# Side-chain swaps in an antibody against an Anaerolinea DUF952 protein

The target, a DUF952 domain-containing protein from Anaerolinea: MILFHILTASDWERARVEGTYRPESLNHEGFIHFSMRDQLLRVANTLFQGKRDLVVIEVESALLQAPLHLEPPLEGGRELFPHLYGALNLDAVRAVGRLSPEGDGAFVRFPDLHPISTHG

The starting antibody Fv, heavy and light chains: VH: QVQLVQSGAEVAKPGTSVKLSCKASGYNINIGPMQWVKQRPGQGLEWIGTIETYYGKTGYAQKFQGKATLTADKSSKTVYMHLSSLASEDSAVYYCARLALPRTSGFDYWGQGTSVTVSS VL: DIVMTQSHLSMSTSLGDPVSITCKASQDVYDFVAWYQQKPGQSPRRLIYSASNRDIGVPDRFTGSGAGTDFTFTISSVQAEDLAVYYCQQLFDGPRTFGGGTKLEIK

In silico complex, binder last:
Amino acid sequence: MILFHILTASDWERARVEGTYRPESLNHEGFIHFSMRDQLLRVANTLFQGKRDLVVIEVESALLQAPLHLEPPLEGGRELFPHLYGALNLDAVRAVGRLSPEGDGAFVRFPDLHPISTHG
Amino acid sequence: QVQLVQSGAEVAKPGTSVKLSCKASGYNINIGPMQWVKQRPGQGLEWIGTIETYYGKTGYAQKFQGKATLTADKSSKTVYMHLSSLASEDSAVYYCARLALPRTSGFDYWGQGTSVTVSS
Amino acid sequence: DIVMTQSHLSMSTSLGDPVSITCKASQDVYDFVAWYQQKPGQSPRRLIYSASNRDIGVPDRFTGSGAGTDFTFTISSVQAEDLAVYYCQQLFDGPRTFGGGTKLEIK
């Protein structure tokens, strides 16, 4: 299953340097928020409206080391979202691309993603 | 050694309010949103609401909107429930409980309960 | 709100006999169901999560099954200490509703 995650470019760079991705949501919620392809832009417009320093990473769920669960939001709603209950191992990340809003702050285009080489 | 310790029994007059507390220990209170549950004498369990302590997000059952207000004090690891405009039907035992992870697993730890008696 | 219906308010059984308690959801809740035991004067205790997984320290005689809308909680050989009220709960939607409870009595 192919998953997507929105983060800042600086957080992605830090994760690449550290060799793992441990966002603050692990400390505050216990998991990392992911999106299916058809959820990505709605999440971007709901939570990241107008933000310009964002990237999207594409992750293969079969390569994840931590447990993945499809769960509804805490506040309600019946749509299930992927939640990763642990750090993201970076060898599960297949591609990255910039996520840029339009001039009015809306996200309307799925980002162009570029494959990542896992050899350094 | 997760523990949820609730405040003592309350006796209150109709039309007044009461503030109940639930102090958490043995885990990070930001992880595992706190739940509140009502049980009238001889009756079943009623879900009141949830509070996620890091962001302050709350959700309530419709029956308890305007009746119950959940707040948290992160420094003391304590969650509070304020019950307003007390009436005889508010006489019950009130439990706090931790939402397990993953969040679809139910409530894994419960407080001892606080009895509220509304009498003239 | 999703309604969880336990059709029996009470059930009587004999020591050592099996008993099954049922719970029906008003819509599909996947396997997002937990079962709780509440003994007189005590807080509820979770026994089963995700419809079929026993919590740590829960004896093997307690099992759960089902998915979607129909769920069953079974005690394979009832013991004296199993006298309690048993509740199902759905964890799919935000108002995390409970069933009405089923009181287990021993003849």

Numbering is sequential along each chain. The target site includes a helical stretch from Leu26 to Glu29, a strand from His69 to Glu71, a loop from Pro72 through Leu80, and Tyr85. Each variant is compared with the parent, the best design so far. All structures and binding outcomes here are computational predictions, not experimental measurements.

## 1. Heavy Arg103Lys

This variant ranks worse. Arg103, in CDR-H3, lies against target Phe31 and Leu74, while its backbone hydrogen-bonds to Glu71 and Tyr85. Lysine keeps Glu71 and Leu74 and picks up Pro72 and Pro73, but loses Phe31 and Tyr85. In this setting, the trade apparently does not pay.

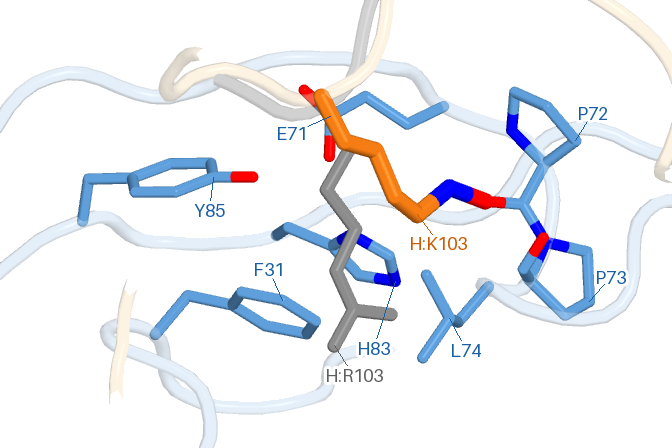
Heavy Arg103Lys near target Phe31, Glu71, Leu74 and Tyr85, with the old side chain gray, the new one orange and the target blue. Dashes in these pictures mark polar contacts in a single prediction; the description keeps to bonds found in a majority of the models.

## 2. Heavy Tyr55Phe

The prediction is essentially unchanged, so the parent stays. Without its hydroxyl, this CDR-H2 ring shifts its contact from target Glu29 to His28. The hydroxyl seems dispensable at this stage.

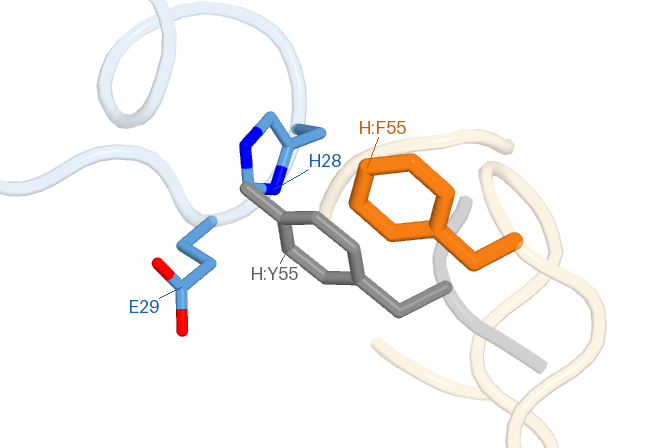
Heavy Tyr55Phe beside target His28 and Glu29.

## 3. Heavy Glu52Arg

The calculation favors this swap, and it becomes the parent. Both side chains touch target Leu74, but arginine adds a salt bridge to Glu29. Replacing a negative charge with a positive one beside an acidic surface is the likely benefit. Heavy Tyr55 also gains target His28, while heavy Thr104 and light Phe92 reach Pro72.

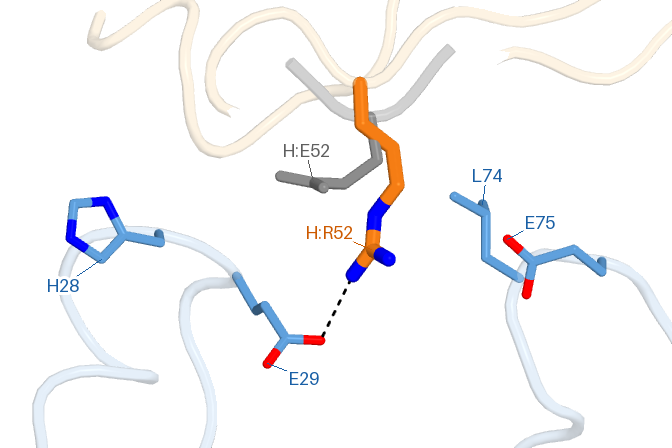
Heavy Glu52Arg with target Glu29, Leu74 and Glu75.

## 4. Heavy Asn28Thr + Thr104Gly

The pair comes out far behind in the prediction and is dropped. Asn28 only grazes target Asn27 in the parent, whereas Thr104 rests against Glu71 and Pro72. Neither replacement holds a lasting contact. Glycine removes a side chain and may loosen CDR-H3, but the two swaps cannot be judged separately.

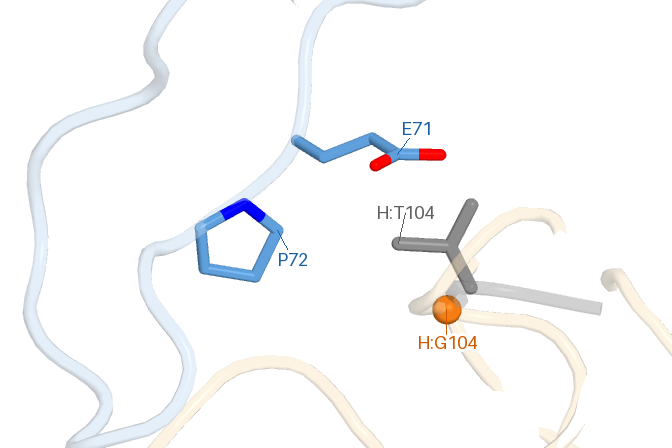
Heavy Thr104Gly next to target Glu71 and Pro72.

## 5. Heavy Ile31Lys + Leu101Met

These swaps rank about level with the parent and are not kept. Position 31 trades target Glu29 for Asn27 while staying against Gly30. Methionine meets target Tyr85 as leucine does. Both long, flexible side chains appear tolerated, though opposite effects could be cancelling.

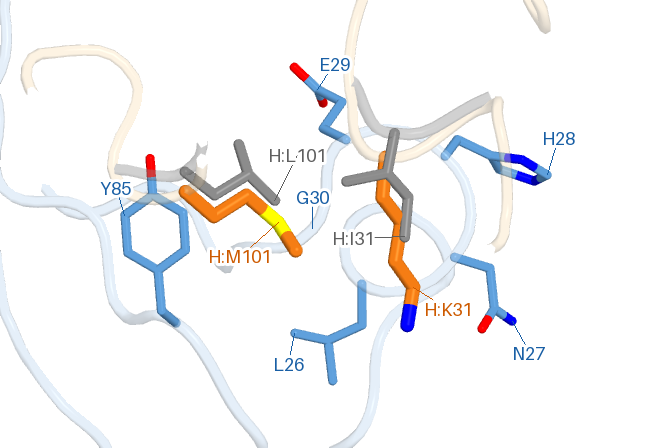
Heavy Ile31Lys + Leu101Met with target Asn27, Glu29, Gly30 and Tyr85.

## 6. Light Tyr30Gln

By the model, this variant is less likely to bind. Tyr30, in CDR-L1, covers target Leu80, which glutamine hardly reaches. Light Gln27 gains a hydrogen bond to target Arg78, but other contacts with Pro72 and Gly77 disappear. A broad ring probably suits the leucine better than a polar amide does.

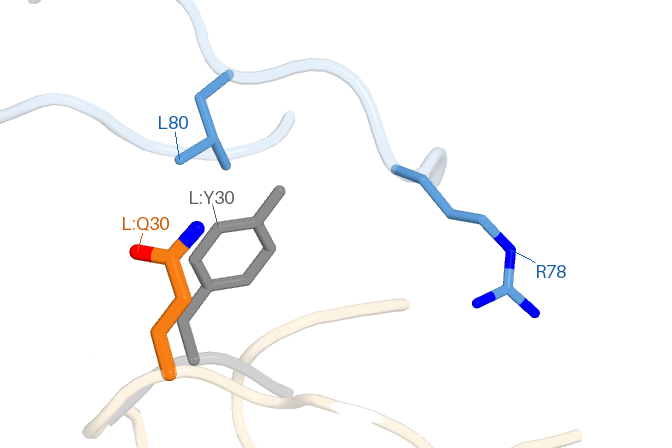
Light Tyr30Gln near target Arg78 and Leu80.

## 7. Heavy Tyr54Lys + light Phe92Tyr

The calculation disfavors this combination. Lys54 retains target His28 and adds a salt bridge to Glu24. Tyr92 gains a hydrogen bond to the target Arg78 backbone but gives up Gly77. Elsewhere, light Gln27 and Asp93 engage Arg78, while heavy Thr104 loses Pro72 and light Arg96 loses its bond to Leu74. New polar contacts are no guarantee of improvement, and either swap could be responsible.

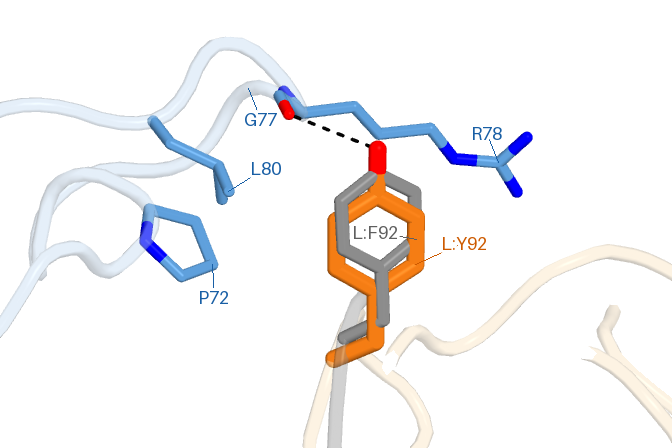
Light Phe92Tyr among target Pro72, Gly77, Arg78 and Leu80.

## 8. Heavy Leu101Val

The ranking hardly moves, and leucine stays. The shorter valine still reaches target Tyr85. Neighbors rearrange, with heavy Pro102 losing Tyr85 and heavy Lys57 gaining Glu75, among other shifts. A smaller aliphatic group seems sufficient here.

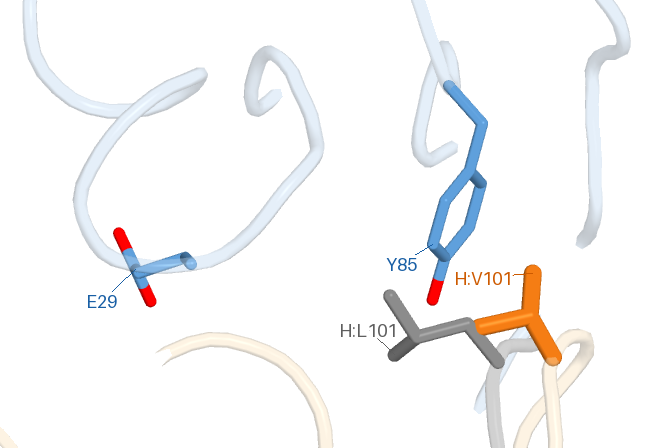
Heavy Leu101Val with target Glu29 and Tyr85.

## 9. Heavy Ile31Asp

This swap ranks far worse. Ile31, in CDR-H1, sits against target Glu29 and Gly30, but with aspartate the model cannot place the antibody reliably. Repulsion from Glu29 is a plausible cause, and it fits the tolerance of lysine in variant 5.

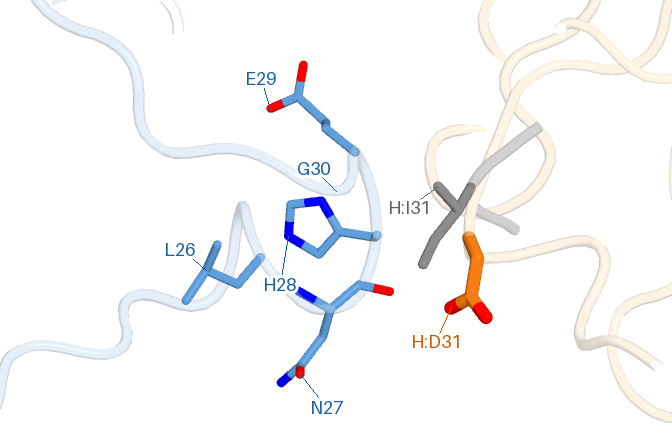
Heavy Ile31Asp by target Asn27, Glu29 and Gly30.

## 10. Light Gly94Ile

Isoleucine comes out ahead in the prediction and joins heavy Arg52 in the parent. Glycine at this CDR-L3 position only brushes target Glu75 and Gly76, whereas isoleucine settles against both, probably filling unused space. Heavy Lys57 also reaches Glu75, and light Ile2 and Gln27 engage Arg78, although light Phe92 loses Gly77.

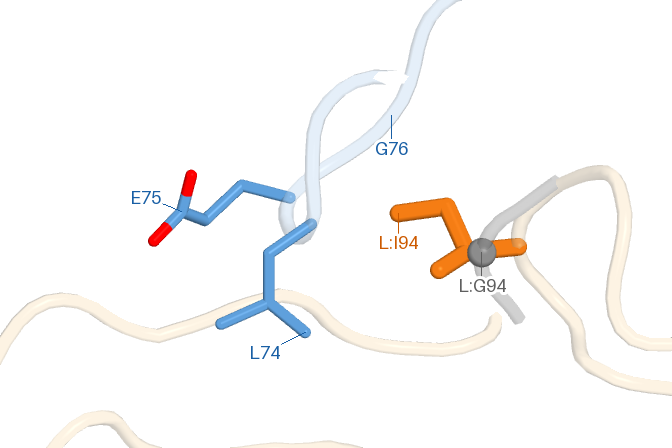
Light Gly94Ile beside target Leu74, Glu75 and Gly76.

## 11. Heavy Leu101Phe

Phenylalanine falls behind the parent in the prediction. It touches target Tyr85 just as leucine does, and heavy Arg103 gains contact with Glu71, so the contacts do not explain the decline. Given the results with valine and methionine, the rigid ring may simply be too bulky.

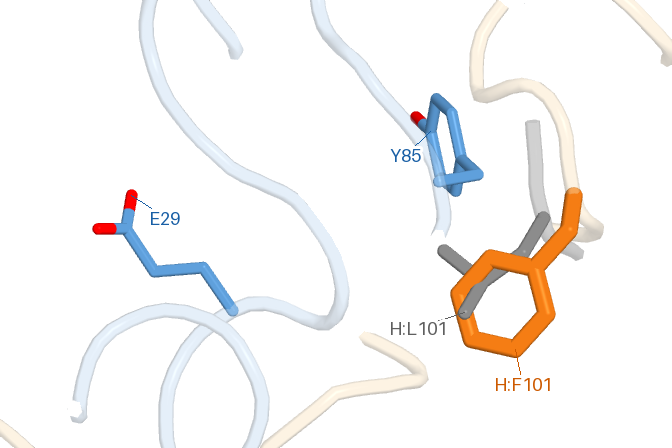
Heavy Leu101Phe with target Glu29 and Tyr85.

## 12. Heavy Arg103Lys + light Arg96Tyr

Together these make binding more likely, by the model, and both are carried forward. Lys103 keeps target Glu71 and Leu74, gives up Phe31 and Tyr85, and hydrogen-bonds to the Pro73 backbone. Tyr96 preserves arginine's hydrogen bond to the Leu74 backbone. Heavy Asn30 gains target His28, heavy Leu101 gains Leu74, and light Phe32 picks up Glu71 as heavy Thr104 loses it.

Lys103 alone ranks worse in variant 1, so context seems to matter. However, the parent has changed since then and Tyr96 is never tested alone, so neither swap can take the credit.

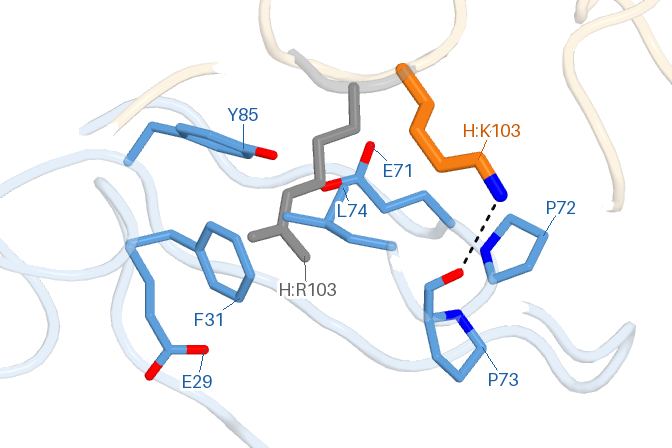
Heavy Arg103Lys near target Glu71, Pro73, Leu74 and Tyr85.

## 13. Heavy Ile29Phe

The calculation is indifferent to this swap, which is not kept. Neither side chain at this CDR-H1 position makes a persistent contact with the target, which probably explains the flat result.

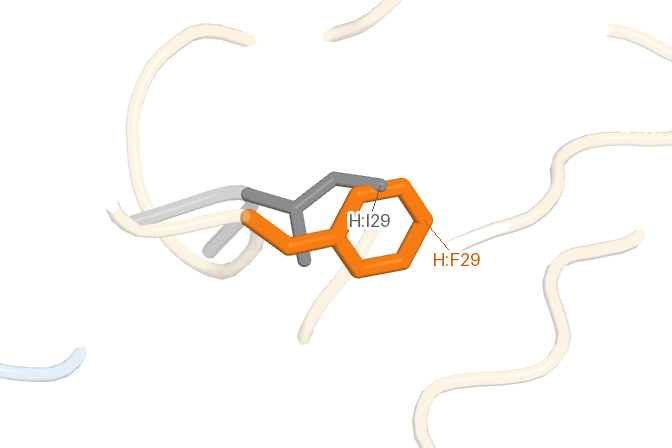
Heavy Ile29Phe, with no target residue close enough to draw.

## 14. Heavy Ile29Phe + Gly32Tyr

The prediction shows no real change, and the parent stands. Neither position engages the target before or after, so the added bulk offers it no new surface. Heavy Asn28 and Asn30 lose target Asn27 and His28, at little apparent cost.

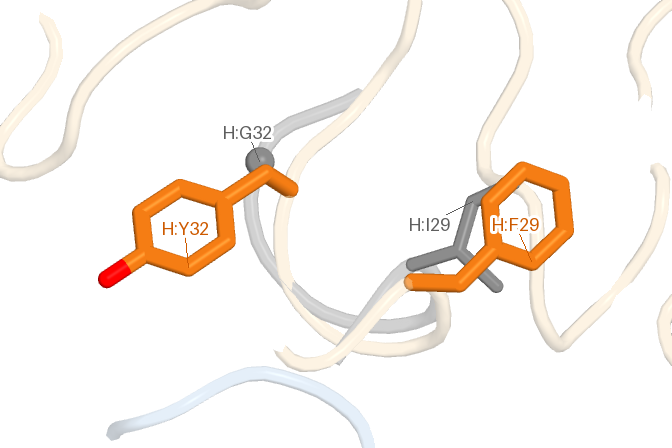
Heavy Ile29Phe + Gly32Tyr, with no target residue near enough to show.

## 15. Light Phe32Lys

The calculation strongly disfavors lysine here. Phe32, in CDR-L1, lies against target Glu71 and Pro72, and the variant yields no trustworthy binding geometry. A nearby glutamate might seem to invite a positive charge, but the ring's flat surface against the proline is probably worth more.

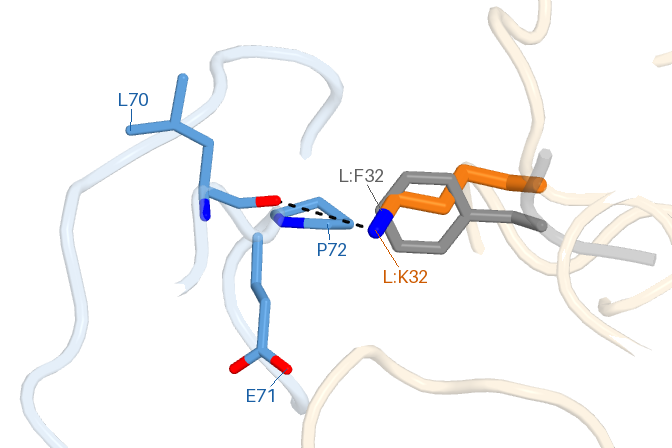
Light Phe32Lys by target Leu70, Glu71 and Pro72.

## 16. Heavy Pro102Val

Valine ranks worse and is dropped. Pro102 touches target His69 and Tyr85, while valine retains only His69. Heavy Lys103 gains target Glu29, Phe31 and Tyr85, but heavy Asn30, Lys57 and Leu101 lose His28, Glu75 and Leu74, respectively. Proline may hold CDR-H3 in a shape that suits the wider interface.

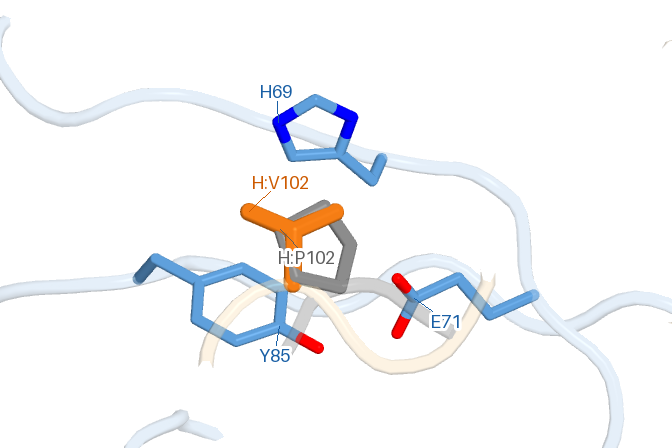
Heavy Pro102Val with target His69, Glu71 and Tyr85.

## The resulting design

The best design is variant 12: VH: QVQLVQSGAEVAKPGTSVKLSCKASGYNINIGPMQWVKQRPGQGLEWIGTIRTYYGKTGYAQKFQGKATLTADKSSKTVYMHLSSLASEDSAVYYCARLALPKTSGFDYWGQGTSVTVSS VL: DIVMTQSHLSMSTSLGDPVSITCKASQDVYDFVAWYQQKPGQSPRRLIYSASNRDIGVPDRFTGSGAGTDFTFTISSVQAEDLAVYYCQQLFDIPYTFGGGTKLEIK

It carries heavy Glu52Arg + Arg103Lys and light Gly94Ile + Arg96Tyr. It ranks far better than the start, with a confidently predicted interface.

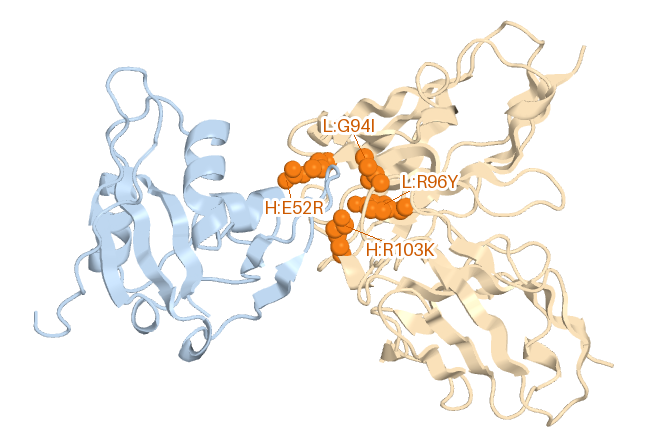
The final complex, target pale blue and antibody pale orange, with side chains that differ from the start as orange spheres.

## What this target wants

The predictions favor positive charge facing target Glu29 and Glu75. In the final model, heavy Arg52 forms salt bridges with both, and heavy Lys57 pairs with Glu75. Opposite target Arg78, light Asp93 supplies a negative charge, though it is never varied.

Along the target loop, the predictions favor aromatic rings at light 30 and 32, against Leu80 and Pro72, and isoleucine at light 94, against Gly76. Target Leu74 is a hub, touched by heavy Pro33, Arg52, Leu101 and Lys103 and hydrogen-bonded by light Tyr96. The support for Lys103 and Tyr96 applies only to the pair. Near target Tyr85, the preference is for an aliphatic side chain at heavy 101 and proline at 102.

The calculations argue against acidic residues at heavy 31 or 52, phenylalanine at heavy 101, and flexible polar replacements for the CDR-L1 rings. The paired swaps at heavy 28 and 104, and at heavy 54 and light 92, are also disfavored. Extra bulk at heavy 29 and 32 brings no predicted gain.